# Substitutions in an antibody Fv against an Oleispira STAS domain-containing protein

The target is a STAS domain-containing protein from Oleispira.

Target sequence: MSEGHQVECGERMTIEKVESLYSQLESALLEHGKIELIADRVQQCDTASLQLIVNLLKASKQQGHSVIWIKPSQAIINVAELLGLIEPLELTQHIVR

Starting Fv, numbered sequentially along each chain: VH: EVQLLESGGGLVQPGGSLRLSCAASGFTFSDYPFSWVRQAPGKGLEWVSAILKNPSDTYYADSVKGRFTISRDNSKNTLYLQMNSLRAEDTAVYYCAKHDPNSSYWGQGTLVTVSS VL: DIQMTQSPSSLSASVGDRVTITCRASQSVIPVQNWYQQKPGKAPKLLIYAADWLASGVPSRFSGSGSGTDFTLTISSLQPEDFATYYCQQILSPSSRTFGQGTKVEIK

Structure prediction before any mutation:
């Protein structure tokens, strides 16, 4: 069984913060095989940061690894809906109706 | 079945105002964000405005900002576009569009003509 | 602000042909990129979203690819119902959304 490695997304998922975190996420994915993105406090995100997460998800699947969301905030869901990224980000089960 | 029906288009003079409506049925209206997209006769598509599930979360193209107001009434399952200070370049067919995770649903459009 | 250039602006093709349409953006950012189909007198229909995701109900002969500034829509074997105008769209933010000028695909 893979053991999840938890990564805290903080309050801002912007390109500046995600870029610095992205290389850490790639390394952690190679080391642990599973990453859990703790995203309950995210208040702001941008298109570029979400596209980097899409790329991380694609890379993880190609390597047989996994990246999952833990409590993604409504801010993430709202932006993902407007950008058409719900399914590429694997957020479908997190949509509150 | 998802249905979106625009209305309120017509002929209006420059500087005038018009309100478009988009009546929705076949789904839970309050669960989805919407956009208005327009197409001038013989021309391509231009995004105009969007509104999230929270009616206060609105977005506008620069070309309409300050003149157009998007709104929604979840109790009436209706999306609106209030258009003020209309110009000739606002002449277009206006479509409402529902944002789904893996699809888009559009109405048939309503024609707005701004002409003296 | 993104400016989009589709190539070609029009093309003629026969049923069964492989058709390729490209979309080039003026800026090298990480945009969300979509493709739409529109037939005369009808509303547009989403084909591809997020560069290479097939929209619900769209035939598998449609595919998207690309990244950065260059994106491609491919129709692997053109069918009679595919004669239409195709638009790319790039989204930099919720309020920065730009369509290309369109590519008309006509029967040869």
């Amino acid at each position: 069984m893979s053991e999840g490695h938890q990564v805290e997304c903080g309050e801002r998922m912007t390109i500046e913060k995600v870029e610095s975190l992205y290389s850490q996420l790639e390394s952690a994915l190679l080391e642990h095989g599973k990453i859990e993105l703790i995203a309950d406090r995210v208040q702001q995100c941008d298109t570029a940061s979400l596209q980097l997460i899409v790329n991380l998800l694609k890379a993880s699947k190609q390597q047989g690894h996994s990246v999952i969301w833990i409590k993604p905030s409504q801010a993430i869901i709202n932006v993902a809906e407007l950008l058409g990224l719900i399914e590429p980000l694997e957020l479908t089960q997190h949509i509150v109706r | 079945e998802v249905q979106l029906l625009e209305s309120g288009g017509g002929l209006v003079q420059p500087g005038g105002s018009l309100r478009l409506s988009c009546a929705a049925s076949g789904f839970t209206f309050s669960d989805y964000p919407f956009s208005w997209v327009r197409q001038a006769p013989g021309k391509g598509l231009e995004w105009v405005s969007a509104i999230l599930k929270n009616p206060s979360d609105t977005y506008y193209a620069d070309s309409v900002k300050g003149r157009f107001t998007i709104s929604r009434d979840n109790s009436k399952n209706t999306l609106y576009l209030q258009m003020n200070s209309l110009r000739a370049e606002d002449t277009a067919v206006y479509y409402c569009a529902k944002h789904d995770p893996n699809s888009s649903y559009w109405g048939q459009g309503t024609l707005v003509t701004v002409s003296s | 602000d993104i400016q989009m250039t589709q190539s070609p602006s029009s093309l003629s093709a026969s049923v069964g042909d492989r058709v390729t349409i490209t979309c080039r953006a003026s800026q090298s950012v990480i945009p969300v990129q979509n493709w739409y189909q529109q037939k005369p007198g009808k509303a547009p229909k989403l084909l591809i979203y997020a560069a290479d995701w097939l929209a619900s109900g769209v035939p598998s002969r449609f595919s998207g690819s690309g990244s950065g500034t260059d994106f491609t829509l491919t129709i692997s074997s053109l069918q009679p119902e595919d004669f239409a105008t195709y638009y790319c769209q790039q989204i930099l933010s919720p309020s920065s959304r730009t369509f290309g000028q369109g590519t008309k695909v006509e029967i040869k």

All structures and binding outcomes here are computed predictions, and none is measured in an assay.

## Round 1: light-chain Y49Q

Against the target, light-chain Y49Q makes for a worse predicted binder, so the starting design remains the running best. Tyr49 hydrogen-bonds to target Glu87 and rests on Pro88. Glutamine keeps the proline contact but bonds to the target's Gly84 backbone instead, and heavy-chain Asn102 also loses its bond to Glu87. An aromatic ring may suit the proline surface better than a flexible amide.

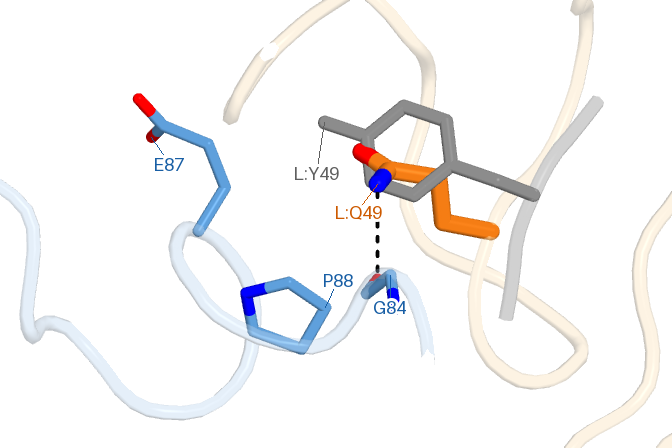
Light-chain Y49Q, with the old side chain gray, the new one orange, and target Gly84, Glu87 and Pro88 blue. Only one of the repeated predictions is pictured each time, with dashes for its possible hydrogen bonds; the text goes by what most predictions agree on, which may be fewer bonds.

## Round 2: heavy-chain P33V, D57S and P101S

Heavy-chain P33V, D57S and P101S appear to impair predicted binding and are dropped. Position 33 shifts from target Glu81 to Leu82, position 57 loses a glancing contact with Asn78, and position 101 stays against Ile86. These modest changes explain little, though removing two prolines may loosen the loops.

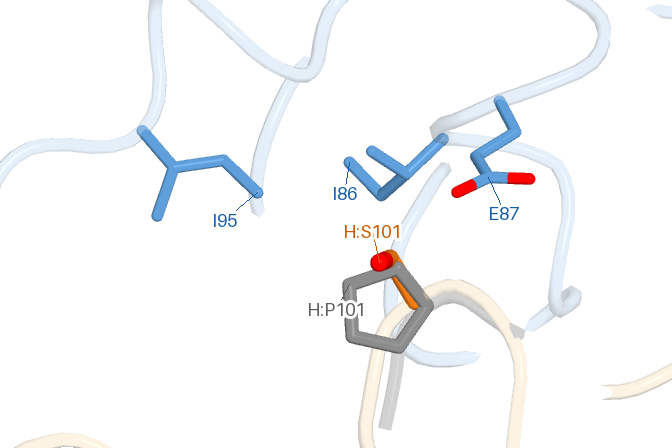
Heavy-chain P101S with target Ile86, Glu87 and Ile95.

## Round 3: heavy-chain L52V and Y59N, light-chain S93G

In this binder, heavy-chain L52V and Y59N with light-chain S93G reduce modelled binding, and the running best stands. Val52 keeps target Leu82 but loses Asn78, while Gly93 still brushes Thr47. Asn59 only grazes Leu82, where tyrosine packed, and light-chain Pro94 loses that leucine too. Poorer burial of Leu82 is a plausible cost.

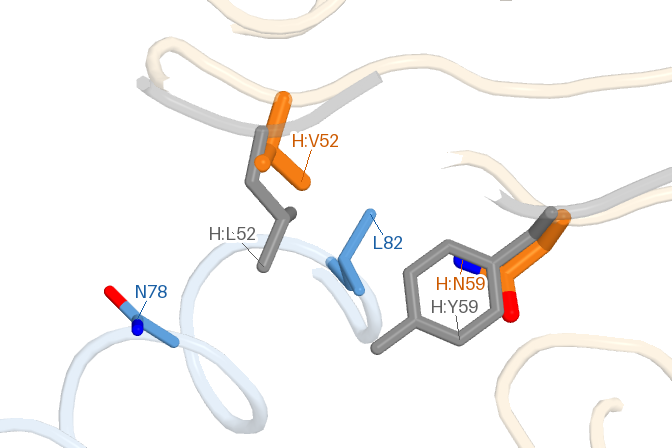
Heavy-chain L52V and Y59N with target Asn78 and Leu82.

## Round 4: light-chain R97W

Light-chain R97W gives a predicted gain in affinity and becomes the running best. Arginine's hydrogen bond to the target's Leu82 backbone gives way to tryptophan packing against that residue. Heavy-chain Pro33 also reaches Leu82, while heavy-chain Leu52 leaves target Asn78. Enclosing the nonpolar leucine seems to be worth more than the lost bond.

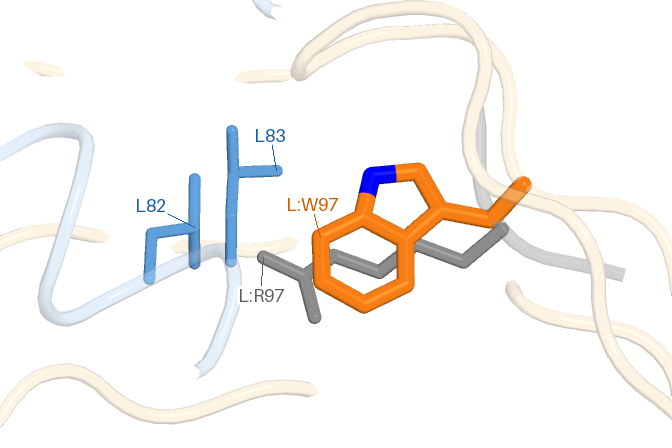
Light-chain R97W with target Leu82 and Leu83.

## Round 5: light-chain S93Q

Light-chain S93Q makes for a far worse predicted binder and is discarded. Ser93 only skims target Thr47, and the variant cannot be placed reliably on the target. This part of CDR-L3 may lack room for a longer side chain, but there are no new contacts to confirm it.

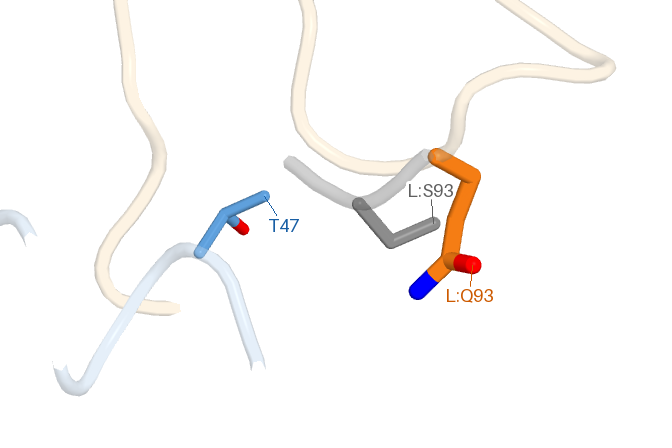
Light-chain S93Q with target Thr47.

## Round 6: heavy-chain K53I, light-chain V32I and W53Y

Heavy-chain K53I with light-chain V32I and W53Y appears to impair modelled binding severely, and none is kept. Heavy-chain Lys53, although near the like-charged target Arg97, forms a salt bridge with Glu81 that isoleucine cannot make. Light-chain Ile32 adds target Thr47, Gln51 and Leu83 to valine's Leu85 contact, and Tyr53 keeps tryptophan's partners, Glu87 and Pro88. Heavy-chain Asn102 loses Glu87. The lost polar interactions may outweigh the extra packing.

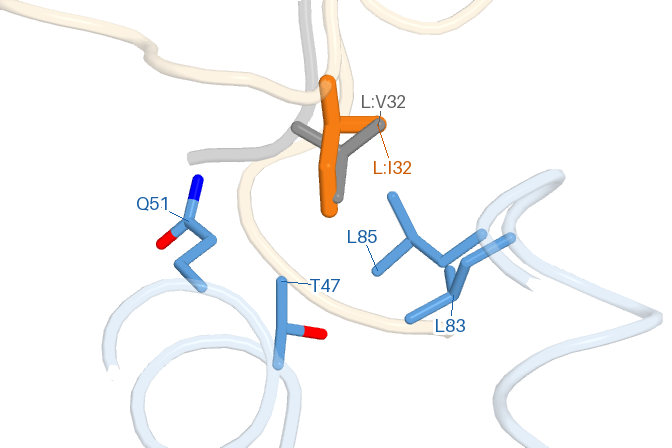
Light-chain V32I with target Thr47, Gln51, Leu83 and Leu85.

## Round 7: heavy-chain K53Y and P101I, light-chain W53E

Heavy-chain K53Y and P101I with light-chain W53E sharply reduce predicted binding, leaving the running best unchanged. The original residues engage target Glu81, Ile86 and the Glu87–Pro88 pair, respectively. The variant has no trustworthy bound structure, so the missing salt bridge and a new negative charge near Glu87 are only possible causes.

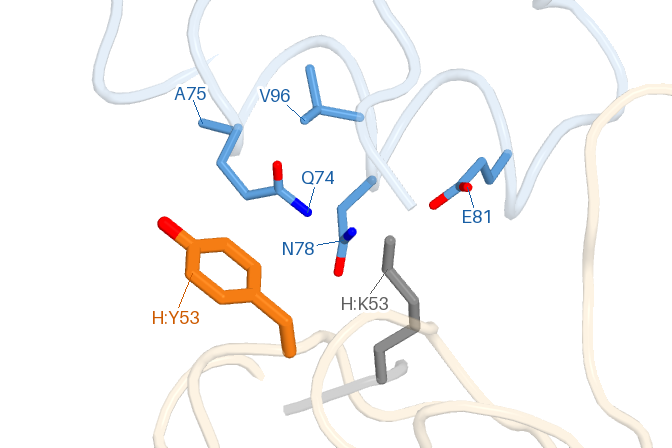
Heavy-chain K53Y with target Asn78, Glu81 and Val96.

## Round 8: heavy-chain D31A

Heavy-chain D31A shows essentially no change in computed affinity and is not carried forward. Alanine loses aspartate's packing against target Arg97 but keeps the hydrogen bond made through its own backbone. The acidic side chain therefore seems dispensable.

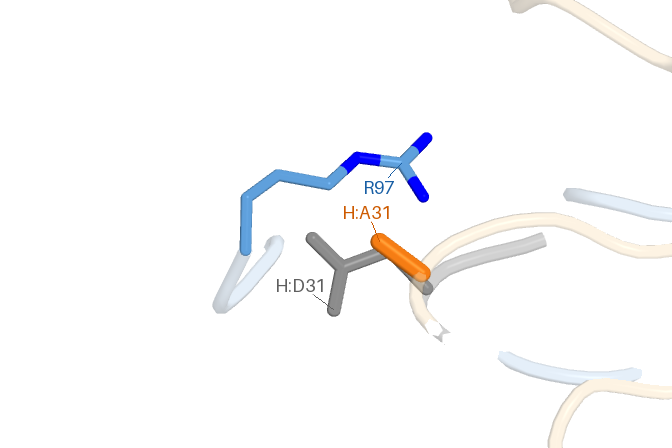
Heavy-chain D31A with target Arg97.

## Round 9: heavy-chain Y32L, light-chain I30L and W97R

Heavy-chain Y32L with light-chain I30L and W97R makes for a much worse modelled binder and is set aside. Leu32 loses tyrosine's contact with target Arg97, and Leu30 keeps target Ala48 and Leu52 but not Gln51. The restored light-chain arginine bonds to the Leu82 backbone again, while heavy-chain Pro33 leaves that leucine and heavy-chain Lys53 loses its salt bridge. Undoing round 4 probably explains part of the decline.

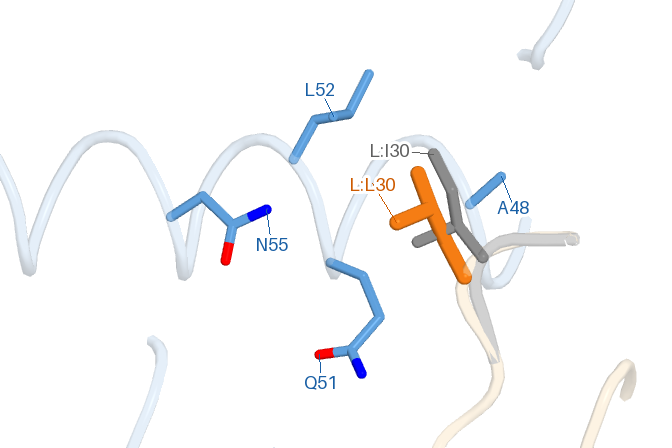
Light-chain I30L with target Ala48, Gln51 and Leu52.

## Round 10: heavy-chain Y32L, light-chain A50Y and P94I

Heavy-chain Y32L with light-chain A50Y and P94I appears to weaken predicted binding, so the running best holds. Where alanine meets only target Pro88, Tyr50 adds Val54, Leu85 and a hydrogen bond to Gln51. However, Leu32 scarcely reaches target Arg97, and position 94 moves from Leu82 to Val79. Heavy-chain Tyr59 and Lys53 lose their Leu82 packing and Glu81 salt bridge, suggesting a local gain paid for elsewhere.

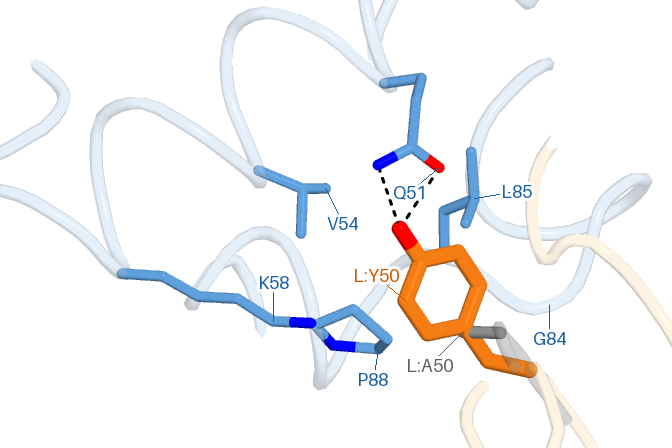
Light-chain A50Y with target Gln51, Val54, Leu85 and Pro88.

## Round 11: heavy-chain H99F

In this binder, heavy-chain H99F reduces computed binding and is dropped. Histidine lightly touches target Glu81 and Leu82, whereas phenylalanine lies against Gly84, and heavy-chain Asn102 stops packing against Glu87. The larger ring, which lacks histidine's hydrogen-bonding nitrogens, may fit poorly beside the target backbone.

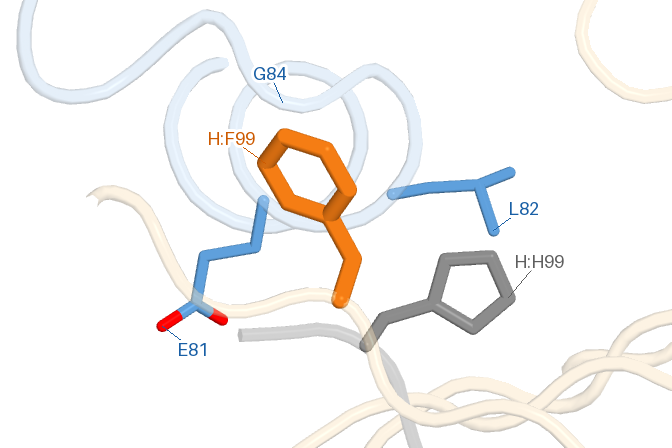
Heavy-chain H99F with target Glu81, Leu82 and Gly84.

## Round 12: light-chain Y49F, A51T and L92D

Light-chain Y49F, A51T and L92D bring a predicted gain in affinity, and all join the running best. Phe49 gives up the hydrogen bond to target Glu87 but stays on Pro88. Together with round 1, this suggests that the ring matters more than the hydroxyl. Position 51 has no stable contact before or after, and Asp92 loses leucine's backbone bond to target Thr47. Light-chain Pro31 and Val32 gain contacts with target Gln51, which may help, though no single substitution can be credited.

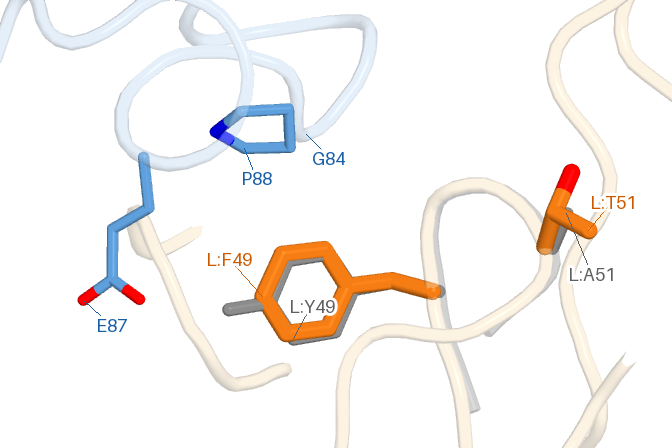
Light-chain Y49F and A51T with target Gly84, Glu87 and Pro88.

## Round 13: light-chain P31L, W53A and W97I

Light-chain P31L, W53A and W97I make for a far worse predicted binder and are discarded. In the running best, the Pro31 backbone bonds to target Gln51, Trp53 covers Glu87 and Pro88, and Trp97 covers Leu82. Losing two large rings could be costly, but the variant's placement is too uncertain to tell.

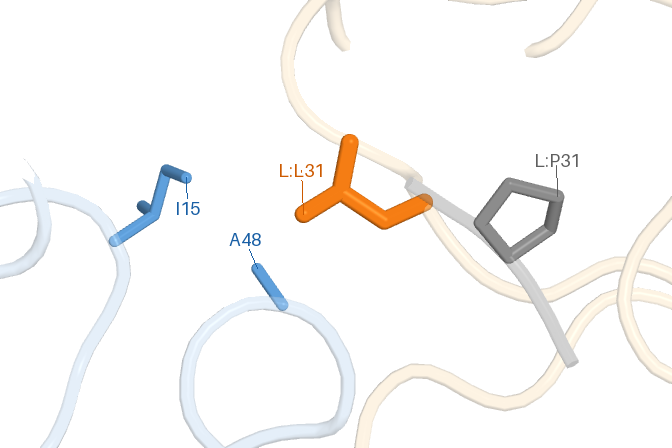
Light-chain P31L with target Ile15 and Ala48.

## Round 14: heavy-chain D31K and P101L, light-chain V32N

Heavy-chain D31K and P101L with light-chain V32N appear to impair modelled binding greatly and are not kept. Lys31 adds a hydrogen bond to target Arg97, and Leu101 reaches Thr92 as well as Ile86. Asn32 trades packing against target Gln51 and Leu85 for a bond to the Leu83 backbone. Packing also thins at target Leu52, Leu82 and Pro88, so the new hydrogen bonds seem a poor exchange for nonpolar contact.

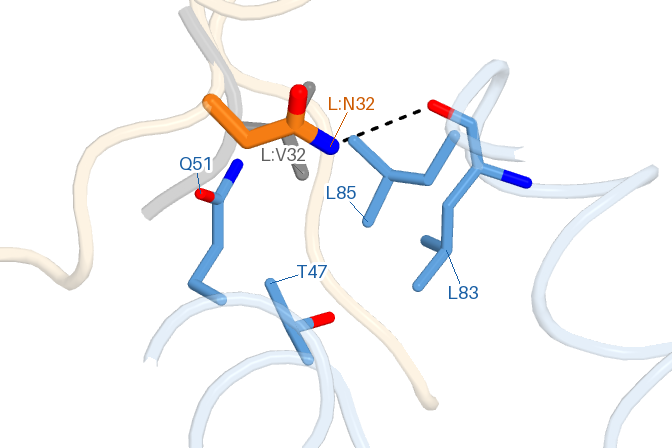
Light-chain V32N with target Gln51, Leu83 and Leu85.

## Round 15: heavy-chain D31W and L52G, light-chain W53F

Heavy-chain D31W and L52G with light-chain W53F boost predicted binding and enter the running best. Trp31 lies against target Arg97 without the earlier backbone bond, and Phe53 keeps Pro88 while exchanging Glu87 for Val54 and Lys58. Gly52 gives up target Leu82, yet heavy-chain His99 now bonds to that residue's backbone and light-chain Trp97 reaches Leu83. Removing a side chain may let the target settle differently, but the three effects cannot be separated.

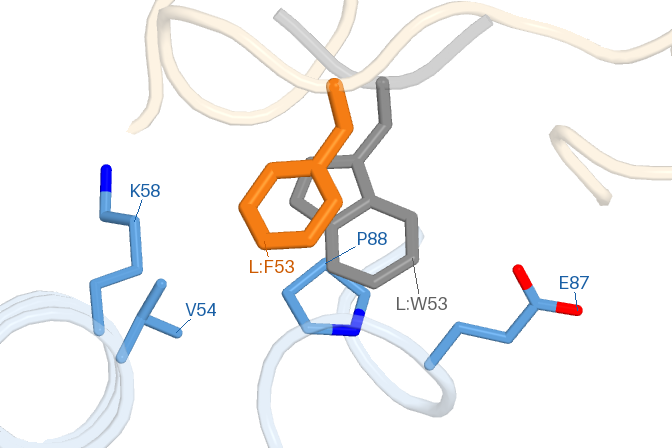
Light-chain W53F with target Val54, Lys58, Glu87 and Pro88.

## The resulting design

The overall best comes from round 15 and is predicted to bind far better than the start. It carries heavy-chain D31W and L52G, and light-chain Y49F, A51T, W53F, L92D and R97W.

Final sequence: VH: EVQLLESGGGLVQPGGSLRLSCAASGFTFSWYPFSWVRQAPGKGLEWVSAIGKNPSDTYYADSVKGRFTISRDNSKNTLYLQMNSLRAEDTAVYYCAKHDPNSSYWGQGTLVTVSS VL: DIQMTQSPSSLSASVGDRVTITCRASQSVIPVQNWYQQKPGKAPKLLIFATDFLASGVPSRFSGSGSGTDFTLTISSLQPEDFATYYCQQIDSPSSWTFGQGTKVEIK

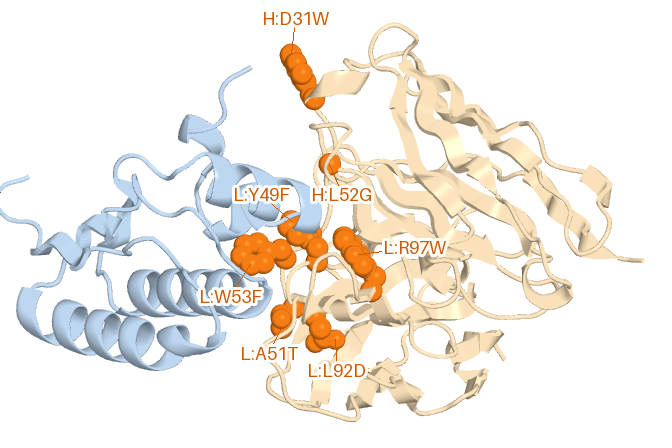
The whole final complex, with the target pale blue, the binder pale orange and the substituted side chains as orange spheres.

## What the target wants

The predictions favor nonpolar cover for target Leu82. Light-chain Trp97 has the clearest support there, alongside light-chain Pro94 and heavy-chain Pro33 and Tyr59. They also favor aromatic rings at light-chain 49 and 53 around target Pro88, and aliphatic light-chain Ile30 and Val32 against target Ala48, Leu52 and Leu85.

The favored design keeps several polar partners: heavy-chain Lys53 for target Glu81, heavy-chain His99 for the Leu82 backbone, heavy-chain Asn102 for Glu87, and light-chain Asp52 for Lys58. Heavy-chain position 31 does not appear to need a charge.

The predictions argue against glutamine at light-chain 49 or 93 and phenylalanine at heavy-chain 99. More tentatively, since the evidence comes from combined substitutions, they disfavor uncovering Leu82, breaking the Glu81 salt bridge, or trading nonpolar packing for extra hydrogen bonds.